# Redesigning a Nanobody Interface on a Helical Surface of an Amidohydrolase-Related Domain

The target is a bacterial amidohydrolase-related domain-containing protein. The site addressed here lies mostly on helices and poses a mixed chemical problem. Nonpolar surface from A21, A22, P86, F87, W90 and A94 sits among charged residues, notably R57, E60, D54 and D93. A binder must cover the greasy patches while giving the charged groups suitable partners.

The binder is a nanobody, numbered sequentially along the chain shown. Every structure and outcome below was computed, not measured; no laboratory binding data support them.

Target sequence: MWKTAGDLGLIIELHIGSEYAAEASELASKYSEFTVLVDHMSEAKYGSGPEYCDVIRMSELENVYMKLSGLNHYADDAPFFESVAPFSRWVADAFGADRVVWGSGDPAIVDVHLEHWSEADRAKVKGDNLQKLLKF

Starting nanobody sequence: QVQLQESGGGLVQAGGSLRLSCAASGSISSIPAMGWYRQAPGKEREFVAAIIRNGSAMYADSVKGRFTISRDNAKNTVYLQMNSLKPEDTAVYYCAVHTGGKTWTDYWGQGTQVTVSS

In silico complex, binder last:
């Protein structure tokens, strides 16, 4: 499902499952002047190695950003969803601190999931990256 | 075109160890992820472990703590160190290369047999 960010410049937000990740990446590569923001870690099916790898493969495109969000789609262990942390860390490590944004909810979850990152890098995820995108 | 060559399988007694290797060769521009999968007789192929470019790894719950995946980016080679092997680990193990960029292709090895006797 495609979405345009409207007057926020050249930002496209995608709410897609990981089975569409290859198509989304082909389009992101073709429209490299757009920033593509993918929601909910692309809804990868937990426990599915190929779908996990499809999410990672999107990180090869510099204009693709990943939203760490939708944790309740992966597990039920609120409020921190620690059981998802291995996957969220893996996704975040693949995309890097400059291309990951926090999706919603308590930003303290970022501190749990990305405890191996510096405070400065976690701040990028918590808000700085999105702030930079919106000022274009 | 990418070719994968697995090695290191064999017969081992429960509690033992094996180390699998998989070298990728051919026209390879980018390998964001490499992994190991396995298929026991009569079962679907299942995920074992995967590793991304920077060394971060994911494991299936059934092997966590016993198996370690690693990769050598310069050699395009992925390894799987398998410790504390159990009969339930008996399977054909396949390495996989998941290429990235504009177009994606998955490459699979021919598989290497691991048999764990009780």
């Amino acid at each position: 499902m495609w979405k345009t960010a409207g007057d926020l410049g050249l930002i496209i937000e995608l709410h897609i499952g990981s089975e569409y990740a290859a198509e989304a990446s082909e389009l992101a590569s073709k429209y490299s002047e757009f920033t593509v923001l993918v929601d909910h870690m692309s809804e990868a099916k937990y426990g599915s190695g190929p779908e996990y790898c499809d999410v990672i493969r999107m990180s090869e495109l510099e204009n693709v950003y990943m939203k760490l969000s939708g944790l309740n789609h992966y597990a039920d262990d609120a409020p921190f969803f620690e059981s998802v942390a291995p996957f969220s860390r893996w996704v975040a490590d693949a995309f890097g601190a400059d291309r990951v944004v926090w999706g919603s909810g308590d930003p303290a979850i970022v501190d749990v999931h990305l405890e191996h990152w510096s405070e400065a890098d976690r701040a990028k995820v918590k808000g700085d990256n999105l702030q930079k995108l919106l000022k274009f | 075109q990418v070719q994968l060559q697995e090695s290191g399988g064999g017969l081992v007694q429960a509690g033992g160890s094996l180390r699998l290797s998989c070298a990728a060769s051919g026209s390879i521009s980018s390998i964001p992820a490499m992994g190991w999968y396995r298929q026991a007789p009569g079962k679907e192929r299942e995920f074992v472990a995967a590793i991304i470019r920077n060394g971060s790894a994911m494991y299936a719950d059934s092997v966590k703590g016993r198996f370690t995946i690693s990769r050598d980016n310069a050699k395009n080679t992925v390894y799987l160190q398998m410790n504390s092997l159990k009969p339930e680990d008996t399977a054909v193990y396949y390495c996989a290369v998941h290429t990235g960029g504009k177009t994606w292709t998955d490459y699979w090895g021919q598989g290497t047999q691991v048999t764990v006797s009780s």

In the starting model, the binder's CDR3 gathered around target R57: D106 formed a salt bridge with it, and W104 packed against it and the neighboring A21, A22, S25, D54 and M58. CDR2 covered the region around W90, with I52 and M58 supplying nonpolar contact, while R53 formed a salt bridge with E60.

## 1. T105K

The first mutation replaced a small polar residue in CDR3 with a long, positively charged one. In the starting sequence, T105 reached target R57 through a backbone hydrogen bond.

T105K is predicted to be helpful, and it was carried forward into the parent sequence. K105 kept the backbone hydrogen bond to R57. Elsewhere, the side chain of binder N54 gained a hydrogen bond to the backbone of target D93. No new contact was seen for the lysine side chain itself, so the contacts do not explain the gain directly.

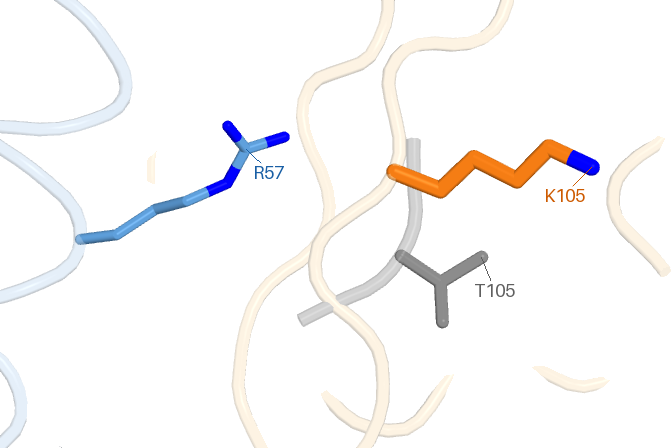
Close-up of T105K, with the old side chain in gray, the new one in orange and target residue R57 in blue. Throughout, dashed lines are the polar contacts of just the one model drawn; some don't hold up in repeat predictions, and the text doesn't count them.

## 2. M58N

This round exchanged a flexible nonpolar side chain in CDR2 for a shorter polar one. M58 of the parent sequence packed on target Y52, P86, F87 and W90.

The mutation is predicted to be harmless, with affinity about the same, and the parent sequence was retained. N58 packed only on W90, and the N54 hydrogen bond to the backbone of D93 disappeared. Asparagine offers less nonpolar surface, which probably accounts for the smaller contact. Why so little was lost overall is not evident from the model.

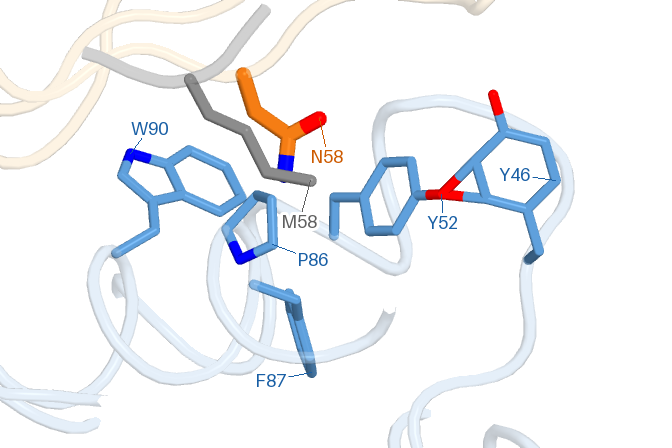
Close-up of M58N with target residues Y46, Y52, P86, F87 and W90.

## 3. T99I and W104F

Two CDR3 mutations were made together. T99 made a backbone hydrogen bond to target R57, and W104 packed on A21, A22, S25, D54 and R57. One mutation introduced a nonpolar side chain; the other exchanged a large aromatic ring system for a smaller one.

Together they are expected to enhance affinity, and both entered the parent sequence. I99 retained the backbone hydrogen bond, and F104 packed on the same five target residues as the tryptophan had. Binder G101 gained a backbone-to-backbone hydrogen bond with R57, K102 packed on S29, and F47 packed on Y52. In exchange, P32 lost its contact with R57, N54 its bond to D93, and S56 its backbone hydrogen bond to W90. Phenylalanine probably suits the patch because it remains aromatic and nonpolar, but the pair cannot be divided into separate contributions.

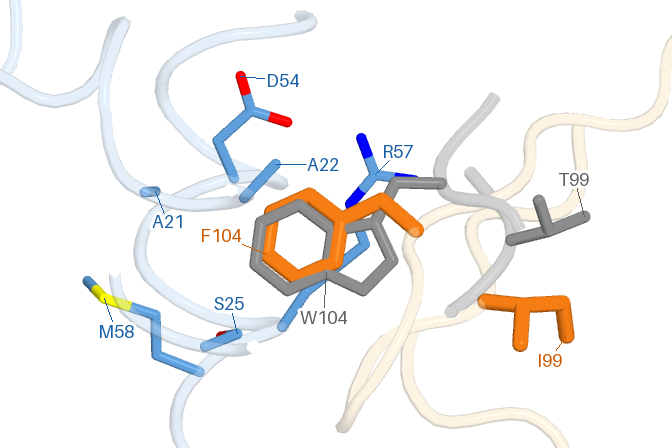
Close-up of W104F and T99I with target residues A21, A22, S25, D54, R57 and M58.

## 4. I99A

Here the new isoleucine in CDR3 was cut back to alanine. I99 touched the target through its backbone hydrogen bond to R57.

I99A is expected to reduce affinity sharply, so the parent sequence stayed in place. Yet A99 kept that same bond, and the model even gained hydrogen bonds from S30 to E60 and from the S56 backbone to W90, along with P32 packing on R57. The only listed loss was S56 packing on D93. The contacts therefore do not explain the large penalty.

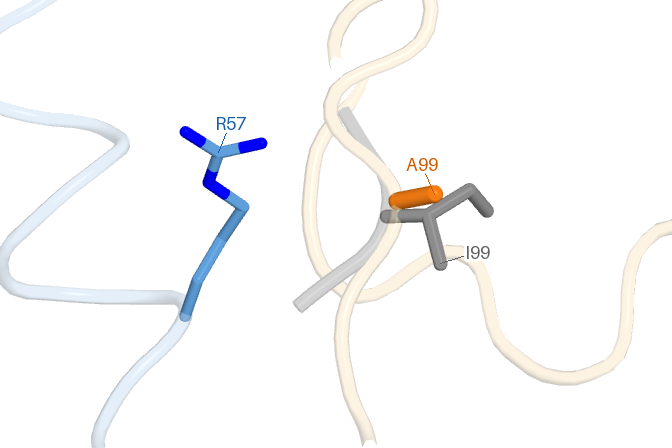
Close-up of I99A with target residue R57.

## 5. A57S and G100A

This round paired a CDR2 mutation with one in CDR3. A57 made only slight contact with target W90, and G100 lightly touched R57 and E60. Each mutation was small: one added a hydroxyl group, the other a methyl group.

The pair is predicted to be strongly harmful, and neither mutation was kept. The altered interface could not be modelled reliably, so its new contacts are unknown. Added bulk at a close-fitting glycine is one possible cause, but the result does not show which mutation was responsible.

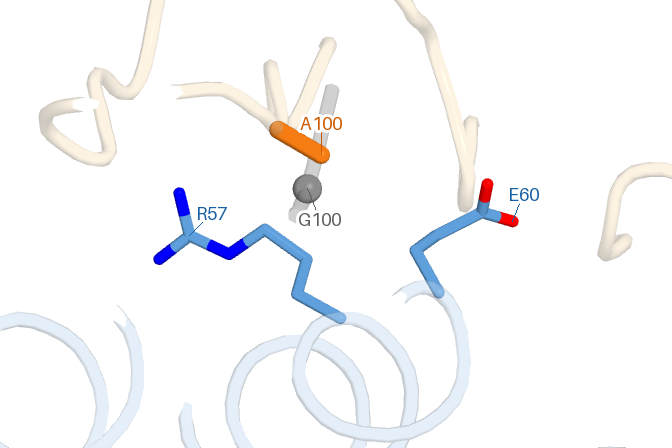
Close-up of G100A with target residues R57 and E60.

## 6. F104R

An aromatic side chain in CDR3 was replaced by a long, positively charged one. F104 packed on target A21, A22, S25, D54 and R57.

A large loss of affinity is expected, and F104 remained in the parent sequence. No dependable arrangement emerged for R104. The likely reason is charge: arginine puts a positive group in a partly nonpolar patch beside the target's own positive R57.

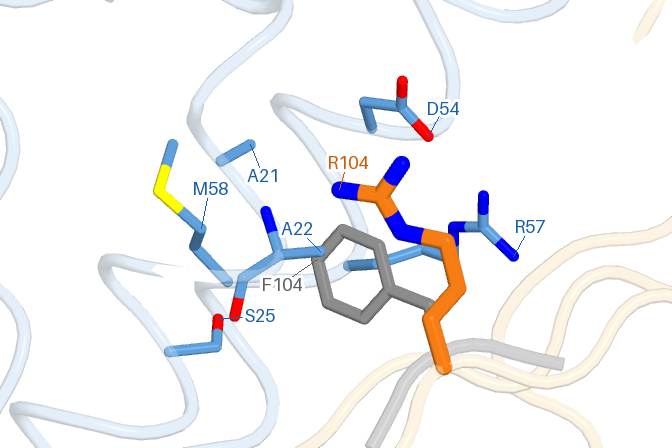
Close-up of F104R, laid onto the earlier design's pose, with target residues A21, A22, S25, D54, R57 and M58.

## 7. G100N

G100, which has no side chain and only brushed target R57 and E60, was changed to polar asparagine.

Although asparagine brought new contacts, G100N is predicted to be strongly harmful, and the parent sequence was unchanged. The N100 side chain made a hydrogen bond to the backbone of R57 and packed on R57 and E60, while S56 regained its backbone bond to W90. However, G101 lost its backbone pairing with R57, and K102 no longer packed on S29. The larger side chain may have displaced these neighboring contacts.

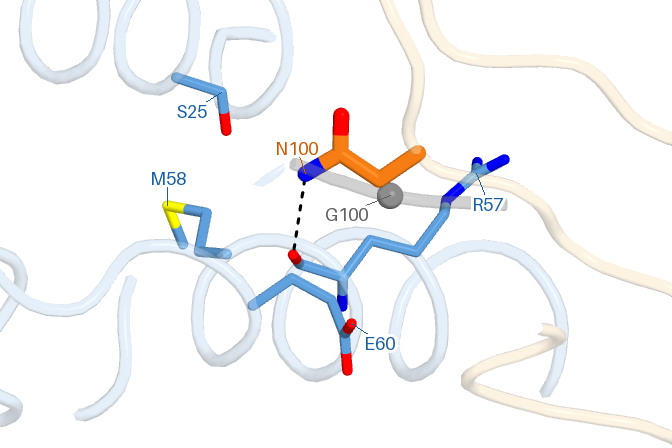
Close-up of G100N with target residues S25, R57, M58 and E60.

## 8. I52T and G100S

This pair placed a hydroxyl-bearing side chain at each of two positions. In CDR2, I52 packed on target I56, W90, D93 and A94; in CDR3, G100 lightly touched R57 and E60.

The combination is expected to reduce affinity greatly, and both original residues stayed. The modelled interface was too uncertain to assign new contacts. Threonine is smaller and more polar than isoleucine, which may suit the surface around W90 poorly, but the two mutations were not separated.

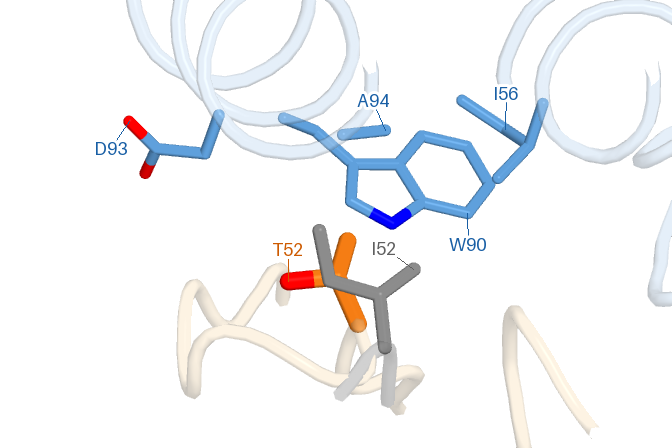
Close-up of I52T with target residues I56, W90, D93 and A94.

## 9. I52A

I52 was then changed alone, to alanine. The isoleucine's contacts were those of the previous round: target I56, W90, D93 and A94.

This mutation is predicted to be strongly harmful by itself, so I52 was retained. The model gave no trustworthy placement for A52. Alanine is nonpolar but much smaller, suggesting that this position needs bulk as well as a nonpolar character.

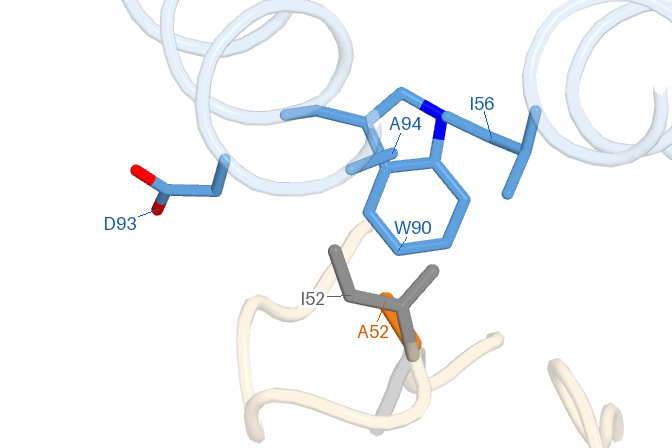
Close-up of I52A, laid onto the earlier design's pose, with target residues I56, W90, D93 and A94.

## 10. G101F and F104I

This CDR3 pair added an aromatic ring at one position and removed one at another. G101 shared a backbone-to-backbone hydrogen bond with target R57, while F104 packed on A21, A22, S25, D54 and R57.

Affinity is expected to fall steeply, and the parent sequence was kept. The new contacts could not be determined with confidence. Crowding by the bulky F101 is a plausible cause, though a contribution from F104I cannot be excluded.

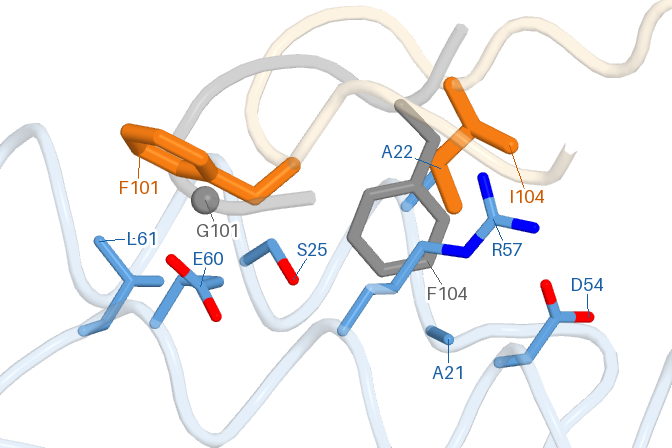
Close-up of F104I and G101F with target residues A21, A22, S25, D54, R57, E60 and L61.

## 11. D106G

This round removed an acidic side chain from CDR3. D106 formed a salt bridge with target R57.

The change is predicted to be strongly harmful, and D106 stayed in the parent sequence. No reliable interface was obtained for the variant. Glycine has no charge to pair with R57, so loss of the salt bridge is the likely reason.

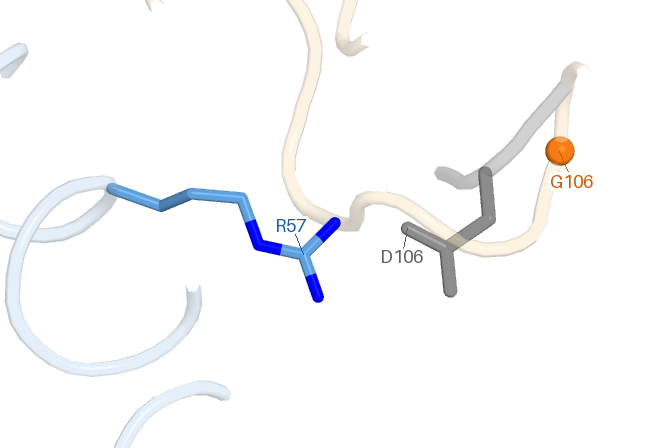
Close-up of D106G, laid onto the earlier design's pose, with target residue R57.

## 12. A33L

In CDR1, a small nonpolar residue was exchanged for a larger one. A33 made only marginal contact with target C53.

A33L is expected to enhance affinity and was carried forward. L33 packed on C53, I56 and W90. N54 regained its hydrogen bond to the backbone of D93, as did the S56 backbone its bond to W90. F47 lost contact with Y52, and I52 with I56. The extra nonpolar surface of leucine probably favored this part of the site.

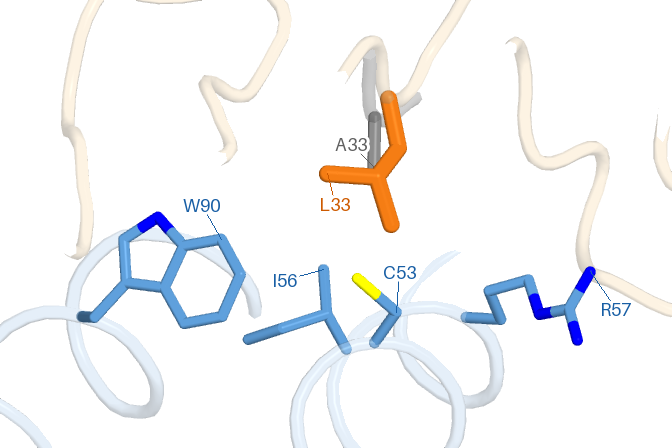
Close-up of A33L with target residues C53, I56, R57 and W90.

## 13. H98A

H98, at the start of the CDR3 contacts, was trimmed to alanine. The histidine packed on target C53 and R57.

The mutation is predicted to be strongly harmful, and H98 was kept. The variant's contacts could not be modelled with confidence. Alanine is too small to replace the histidine ring, which may explain the loss.

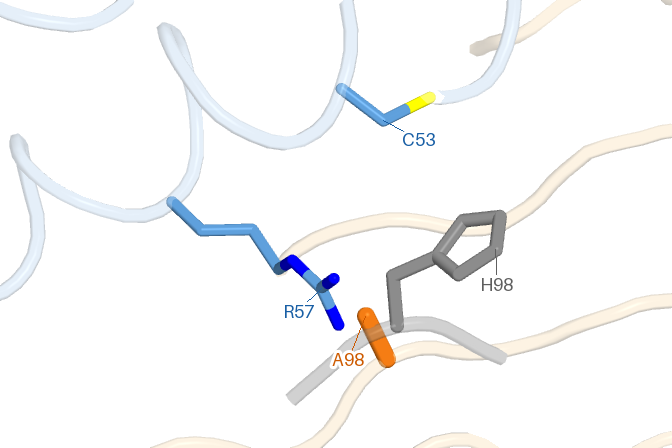
Close-up of H98A, laid onto the earlier design's pose, with target residues C53 and R57.

## 14. F104M

F104 was replaced by methionine, which is nonpolar and flexible but not aromatic. The phenylalanine packed on target A21, A22, S25, D54 and R57.

Little change in affinity is expected: the mutation is predicted to be harmless, but it was not carried forward. M104 packed on A21, A22, R57 and M58, while G101 lost its backbone bond with R57. Methionine's nonpolar bulk probably preserved much of the packing.

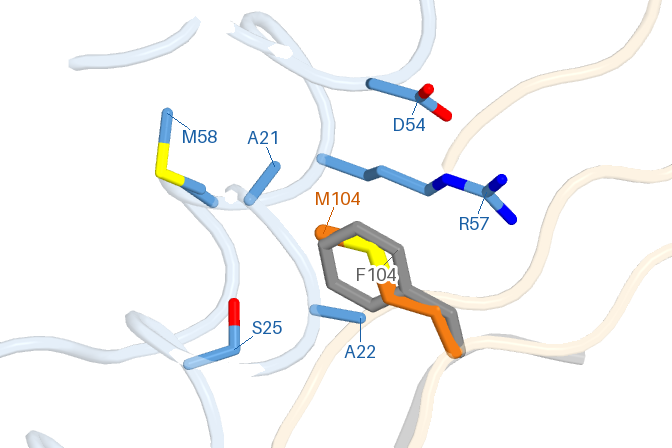
Close-up of F104M with target residues A21, A22, S25, D54, R57 and M58.

## 15. H98V

Position 98 was tested again, this time with a branched nonpolar residue. H98 still packed on target C53 and R57.

H98V is expected to reduce affinity severely, leaving the parent sequence as it was. No firm contacts could be assigned to V98. Valine has more bulk than alanine but lacks histidine's polar aromatic ring, a feature that may matter here.

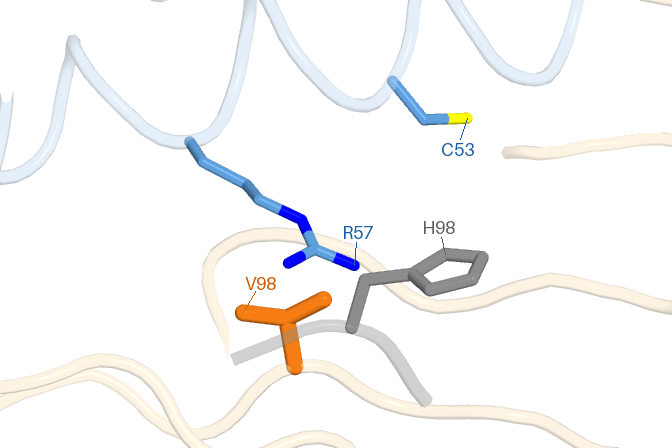
Close-up of H98V with target residues C53 and R57.

## 16. I99S and G100A

Two adjacent CDR3 residues were changed together. I99 made a backbone hydrogen bond to target R57, and G100 lightly touched R57 and E60.

The pair is predicted to be harmful, by a plain margin, and was not adopted. S99 retained the backbone bond, and A100 packed on R57 and E60, but G101 lost its backbone pairing with R57. Added bulk at position 100 may have disturbed that pairing, although the effects of the two mutations remain entangled.

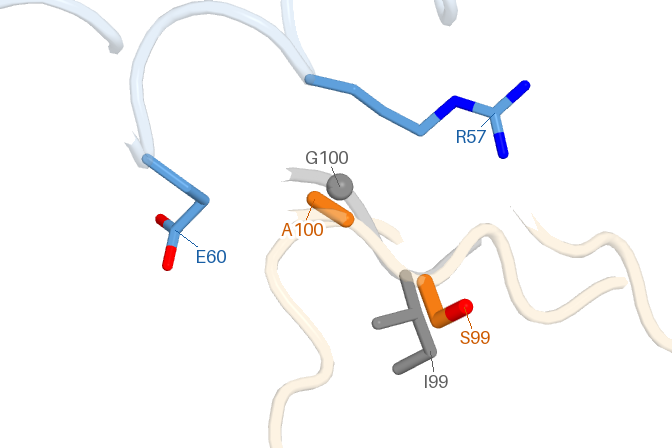
Close-up of G100A and I99S with target residues R57 and E60.

## The resulting sequence

The best predicted design was the parent sequence left after round 12, carrying A33L, T99I, W104F and T105K. Its affinity is expected to be far greater than that of the starting nanobody.

Final nanobody sequence: QVQLQESGGGLVQAGGSLRLSCAASGSISSIPLMGWYRQAPGKEREFVAAIIRNGSAMYADSVKGRFTISRDNAKNTVYLQMNSLKPEDTAVYYCAVHIGGKTFKDYWGQGTQVTVSS

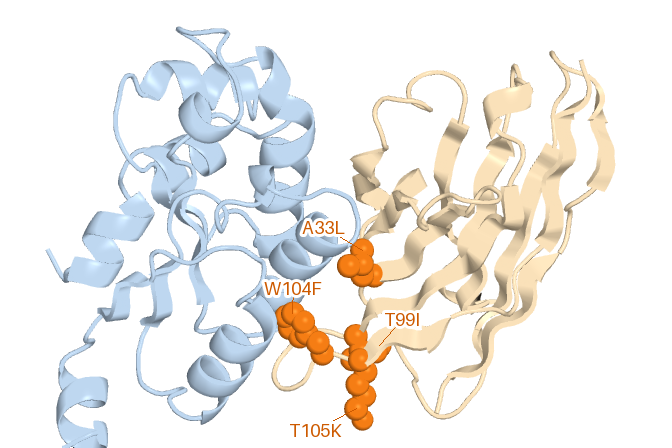
The whole final complex, with the target in pale blue, the binder in pale orange and the side chains that differ from the start shown as orange spheres.

## What this target wants from a binder

The predictions favor a nonpolar core flanked by matched charges. Around target W90, position 52 needs a bulky nonpolar side chain such as isoleucine, and position 33 benefits from leucine. Position 58 is more forgiving: methionine makes broader contact, but asparagine was tolerated.

Around R57, position 104 favors a nonpolar side chain with some bulk. Phenylalanine served well, methionine was tolerated, and arginine is best avoided. D106 should keep its negative charge, and H98 should stay, since neither alanine nor valine could replace it. The salt bridge from R53 to target E60 also looks worth preserving, though it was never tested.

Position 100 is best left as glycine. Asparagine alone was strongly harmful there despite gaining contacts, while alanine and serine appeared only in harmful pairs. G101 also merits caution, though its one replacement was paired. At position 99, isoleucine is preferred over alanine, and at 105 lysine is preferred over threonine, but the contacts explain neither preference. More contacts alone, then, do not guarantee a better predicted binder.